Nanobody variants against trans-aconitate 2-methyltransferase

The starting design is a nanobody that sits across an edge of the β-sheet of trans-aconitate 2-methyltransferase and reaches a neighboring helix. All structures are models, and computation rather than experiment decides whether a mutation strengthens binding, weakens it or leaves it unchanged.

Target sequence: MPTTLKAAGPPPTTVGTMDYAAIYDPDTDVDRHYTRATGRRIRRWFRPGDRVLEFGCATGLMTALFAERDVRIHALERSPEYVARAQARALPQTTVHEGSILEWTPPGRFEHVVATNIVGELDDPGAFLVHCREHLAPGGLLHLTANNPRSLHRLVAREMGLLDDLGAVSERGARYASSPLLSAEDIETLARAAGLICLHRSGVVVKPLTNGQLAELPDAVIDGLDALTRELPGHGALNLFIFAAEDAR

Starting nanobody, numbered sequentially rather than by an antibody scheme: QVQLAESGGGLVQAGGSLRLSCAASGRIDSFNFMGWFRQAPGKERDFVAGISISLGRTYYADSVKGRFTITRDNYKNTLYLQMDSLKPEDTAVYYCKGIRLNLDEGTVSHVWGQGTLVTVSS

Modelled complex:
């Protein structure tokens, strides 16, 4: 039986036919490490009084990290159960909205727009990126993550004969109708067409092992694997992008 | 802090060419992005062309694609805008801009030049 290669990061919480809340708890899952590493990376850019728009907040684990900063947060989540759990956190200066990215209109413009592990699951990722750009305030940043087809564990799997090419959907992914992974170049090309300029790309958590094996490791080891992305910037479990709008702001 | 200074503006007839230069007081490879913006009298500044310095990708506004070319010279720490097939609507003050990320501090710096005037006569 081939080993299922799960992409790093939390499952998508966007529009679909399945409510992930019924089968996935982001507060206790091993993916919480990627969520925390990502959230800590993104919130470093926040300044007091900034407005933050988070697409796909799930139960608000990353949102809670953002709320430790003096910022005003609007978070969007489709799952009513996740919305209720995120709202129950009673985070300061935070409004959790129930809705889908296809139908919900953000209230104004934001110094930070956050789109974590969403773009690879959308039918029209280009349109979503235009939507993000349109809601950036002057000088605002789009922070975007996606699963990295060149993550270290996927390179290992290819050399083991478990994966035919790095963009391929695994046998398990095919059974669950998962989409092929977007490369960093694919994402940059889509963003460029949407009027976004890539200022920076980095990795989040070098993933040498499966999620099951990583779940057994102390937080300090996970922190070390995240720091290792400085040495292996193209081989993190996630790609993390910082974009600016190409307009005059 | 690196400073930017534009030059090369002037009066040119429609269909003509100009090359703008943006000289940096320090290394341009310290920027994540450098680009050109323009502002006609009474209008907002509009994006013209840019380079993601760290990634090596170029960007052009639709209105200038195929007519303008952005390049850089890291040795001279200078950004260039070659403007060909100029039209009267290209008349504006042209500004050079740099964006620098400080990843350790999580800060963004925006650096502007003082501008150079381009006038395209019909």

The binder's N32 (CDR1) and S52, S54 and Y59 (CDR2) hydrogen-bond to the target's strand backbone at C198 and L199, and its R57 forms a salt bridge with target E188. Binder F33, L55, I99, L101, L103 and V108 cover a largely nonpolar surface made of target W45 and I197 to H200. The CDR3 backbone bonds to target R44 and R47, while framework F37, R45 and F47 rest against the target's tail, E246 to A248. Each variant is compared with its parent, the best design so far.

M34I, in CDR1, gives no appreciable change in predicted binding. Neither methionine nor isoleucine makes lasting contact with the target, and the parent stays.

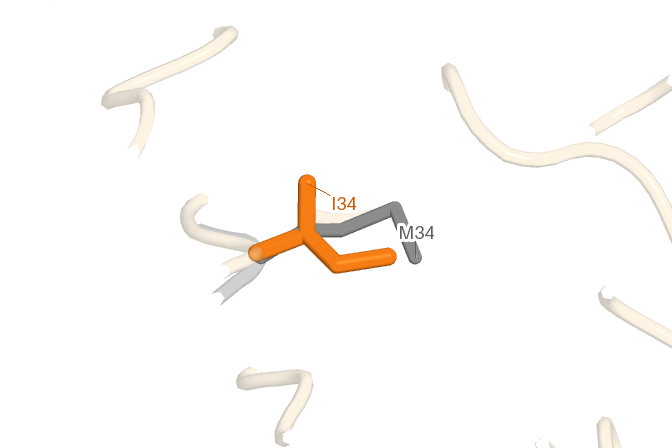
M34I, with no target residue near enough to draw; close-ups show old side chains in gray, new ones in orange and target residues in blue. Dashes in these pictures mark polar contacts in a single prediction; the text goes by what most predictions agree on, which may be fewer bonds.

Combining N32F in CDR1 with L101F and L103Q in CDR3 brings a large predicted loss. In the parent, N32 bonds to the backbone of target L199, and the leucines lie against target W45, L199 and H200. The variant has no reliable pose, so its contacts are unknown. Lost hydrogen bonding, crowding and added polarity are all possible causes.

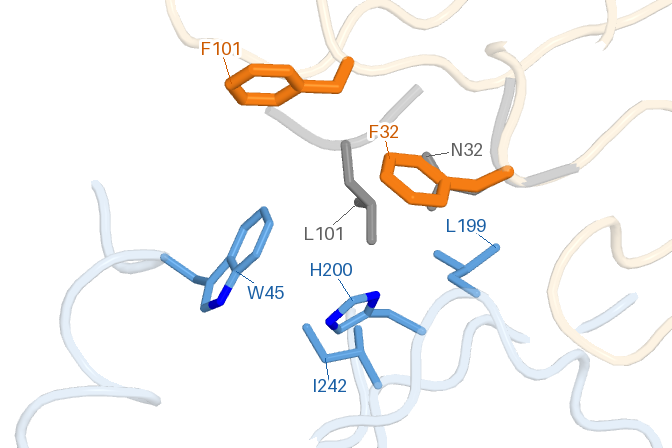
L101F and N32F laid onto the parent's pose, with target W45, L199, H200 and I242.

The CDR3 mutations L101W, G106E and V108S also produce a large predicted loss. Binder L101 and V108 had covered target W45, and the G106 backbone had bonded to target R47. Again the binder cannot be placed with confidence. Tryptophan may be too bulky at 101, but the three effects cannot be separated.

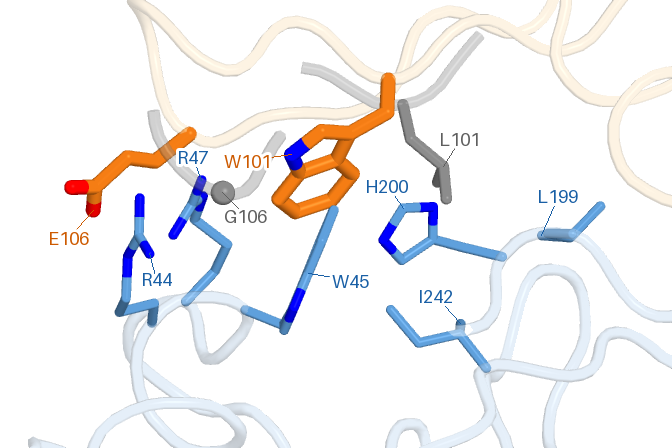
L101W and G106E laid onto the parent's pose, with target R44, W45, R47 and L199.

With R57Y in CDR2 and V108F in CDR3, predicted binding is about level. Tyrosine replaces the salt bridge to target E188 with a hydrogen bond and packing, and removes a positive charge near target R192. Phenylalanine keeps target W45 and adds L141. Binder E44 pairs with target R249, but binder S54 and D104 lose hydrogen bonds and F37 leaves target A248. These changes may offset each other, and the parent is retained.

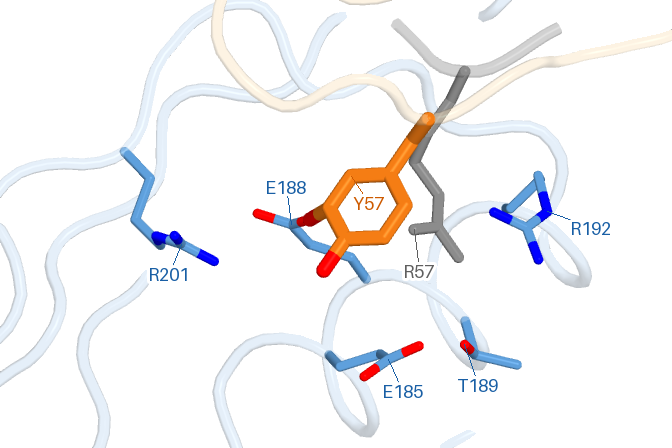
R57Y with target E185, E188, R192 and R201.

N102I alone, in CDR3, causes a large predicted loss. Both side chains only graze target W45, so the contacts do not explain the result. Isoleucine may suit the loop's conformation poorly.

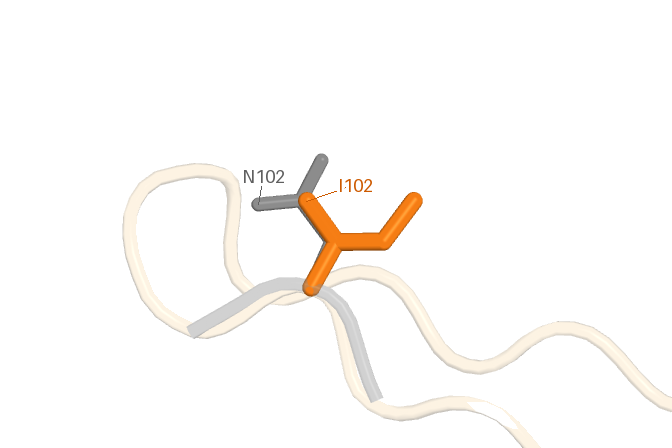
N102I, with no target residue within drawing range.

For I99P, also in CDR3, the predicted loss is large. Proline still meets target L199, but the pose shifts. Binder S52 and S54 lose their bonds to the strand backbone, S54 and L55 now contact the helix bearing target E188, and F37 leaves target A248. Proline's rigid ring and missing amide hydrogen may distort the base of the loop.

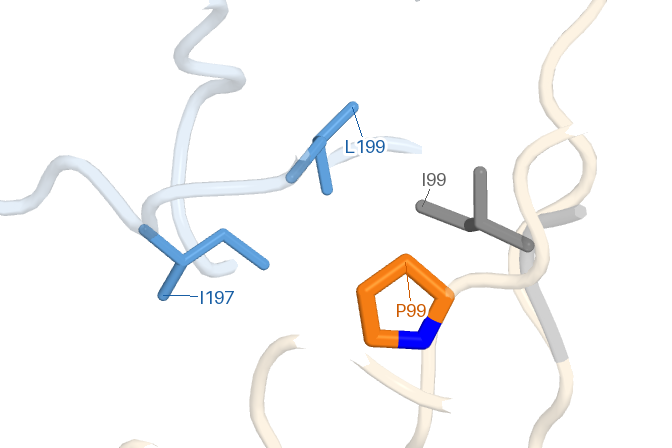
I99P with target I197 and L199.

S54N, in CDR2, yields a predicted gain and becomes the parent. Serine had bonded to the backbone of target L199, whereas asparagine makes no persistent contact. Binder R57 is no longer close to the like charge of target R192, which may help, although the contacts offer no firm explanation.

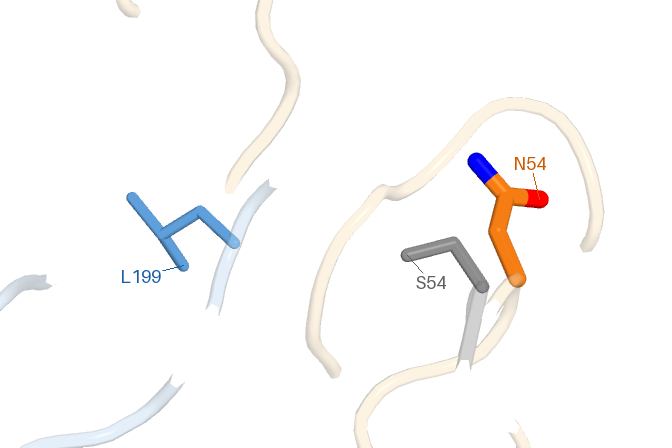
S54N with target L199.

G56D, in the same loop, leaves predicted binding essentially unchanged and is not kept. Neither residue engages the target. Binder R57 is near target R192 again, which suggests that this repulsion is not decisive.

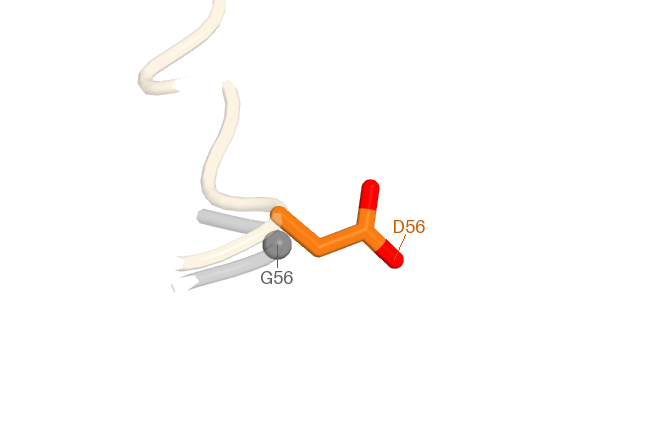
G56D, with no target residue near enough to show.

A large predicted loss follows L101F, D104N and T107V in CDR3. In this parent, L101 lies against target W45 and L199, D104 pairs with target R230, and T107 brushes target W45 and R47. No dependable pose emerges. Every variant with an aromatic residue at 101 shares this outcome, which suggests limited room, though other mutations always accompany it. Here the charge at 104 is removed too.

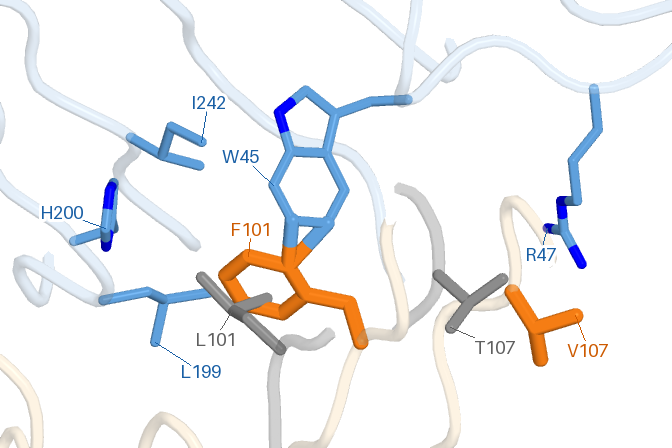
L101F and T107V with target W45, R47, L199 and I242.

Together, I53V in CDR2 and N102D in CDR3 give a predicted loss. Position 53 stays clear of the target, and 102 remains at the margin of target W45. Binder F37 adds contact with target D247, and L101 with target I242, so the contacts leave the loss unexplained.

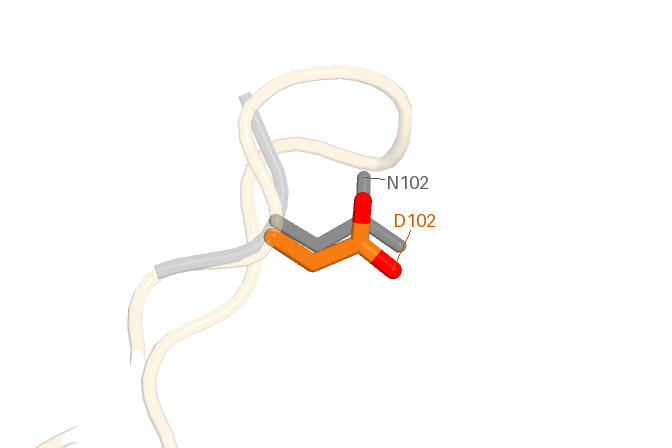
N102D from the I53V/N102D variant, with no target residue in range.

The CDR3 pair D104E and V108R delivers a predicted gain, and both mutations are carried forward. The longer acid at 104 trades target R230 for a salt bridge with target R44. Arginine gives up valine's contact with target W45 to lie against L141 and bond to the backbone of G139, a natural role for a long hydrogen-bond donor. Binder K97 also bonds to the backbone of target A248, and F37 adds target D247. Either mutation, or both, could be responsible.

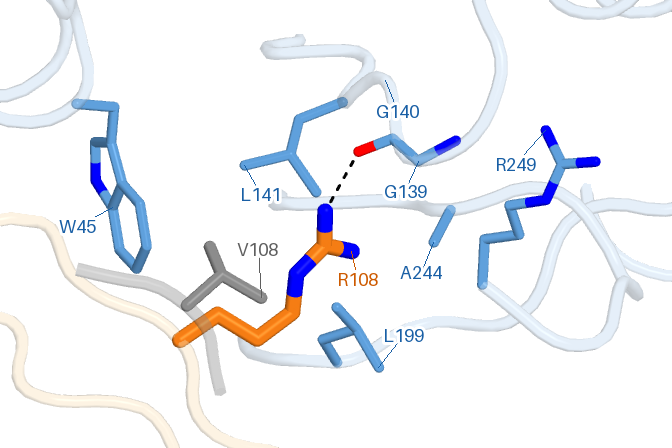
V108R with target W45, G139, G140 and L141.

N54G in CDR2, with N102D and H110D in CDR3, gives a further predicted gain and supplies the next parent. Position 54 stays off the target, 102 still skims target W45, and 110 loses a faint contact with target R249. The binder's N32, L101 and R108 gain packing against target L199, I242 and G139, respectively, while K97 loses its bond to target A248. The benefit may be indirect. Since N102D also appears in a variant with a predicted loss, its own contribution is unresolved.

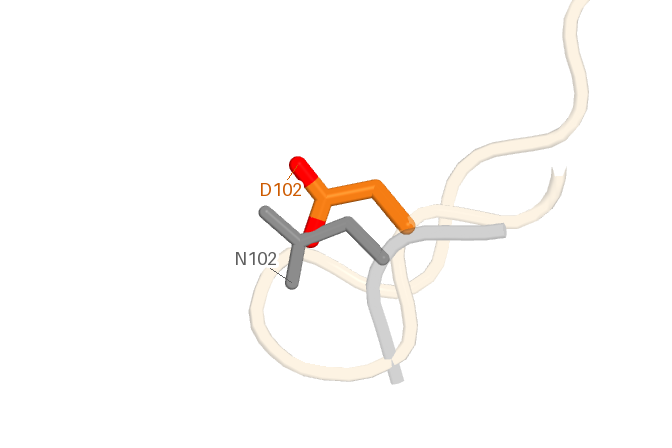
N102D from the N54G/N102D/H110D variant, with no target residue in range.

Adding T58N in CDR2 and K97R and D102A in CDR3 leads to a predicted loss. Before and after, all three positions are peripheral: 58 near target R192, 97 near the target's tail and 102 near target W45. Binder R57 loses its packing against target E188, but no single cause is evident.

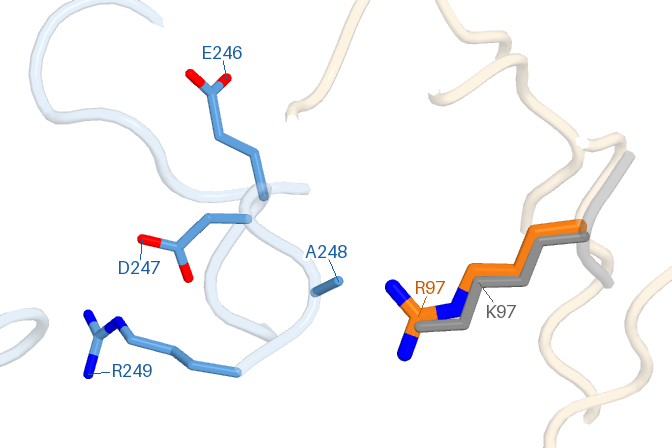
K97R with target E246, D247, A248 and R249.

L55W in CDR2, with L101I and G106F in CDR3, results in a large predicted loss. Tryptophan keeps target R201 but loses C198, and isoleucine exchanges target I242 for H200. Phenylalanine lies against target R44 and W45, where glycine made little contact, and its backbone bonds to target R47. Binder F37 gains target E246, while F33 leaves target L199 and R57 stops packing against target E188. The new contacts apparently do not make up for a poorer fit along the strand.

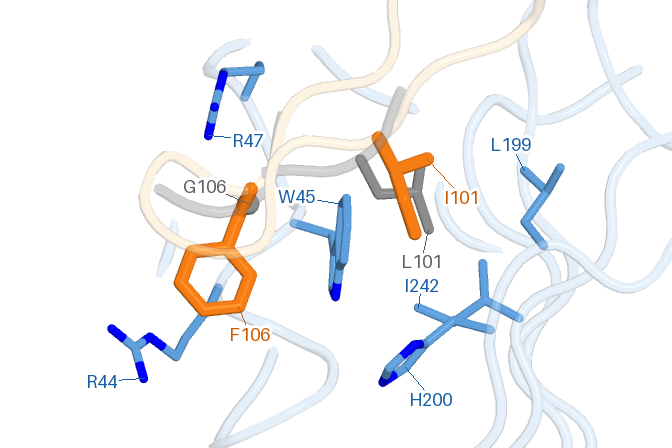
L101I and G106F with target R44, W45, R47, L199 and I242.

R108I on its own, in CDR3, brings a large predicted loss. The parent's arginine bonds to the backbone of target G139 and G140, which the isoleucine side chain cannot do; it simply rests on target L141. Binder N32, R57 and L101 also lose packing. The arginine therefore seems to anchor the loop and support the wider interface.

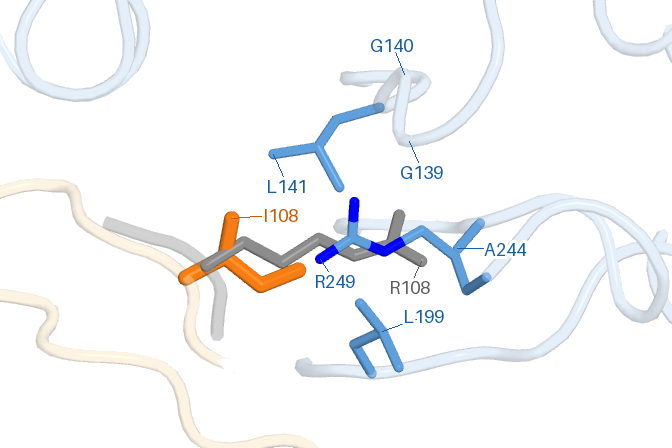
R108I with target G139, G140 and L141.

The best design overall is the N54G/N102D/H110D variant, which differs from the start by S54G, N102D, D104E, V108R and H110D. It shows a large predicted gain over the start, and its interface is modelled with confidence.

Final nanobody: QVQLAESGGGLVQAGGSLRLSCAASGRIDSFNFMGWFRQAPGKERDFVAGISIGLGRTYYADSVKGRFTITRDNYKNTLYLQMDSLKPEDTAVYYCKGIRLDLEEGTRSDVWGQGTLVTVSS

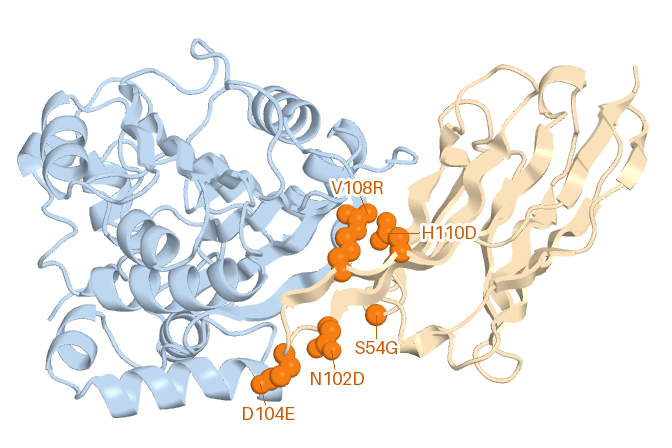
The final complex, with the target in pale blue, the binder in pale orange and side chains that differ from the start as orange spheres.

The predictions favor a binder that hydrogen-bonds to the backbone of target C198 and L199 through N32, S52 and Y59, and covers the surrounding nonpolar surface with F33, L55, I99, L101 and L103. Leucine at 101 spans target W45, L199 and I242. Arginine at 108 is clearly preferred over isoleucine, probably for its bonds to the target's G139–G140 loop. Binder R57 pairs with target E188, though tyrosine may serve, and framework F37, R45 and F47 hold the target's tail. Position 54 needs no direct target contact. The predictions argue against proline at 99 and isoleucine at 102 or 108 and, less firmly because other mutations came with them, against aromatic residues at 101.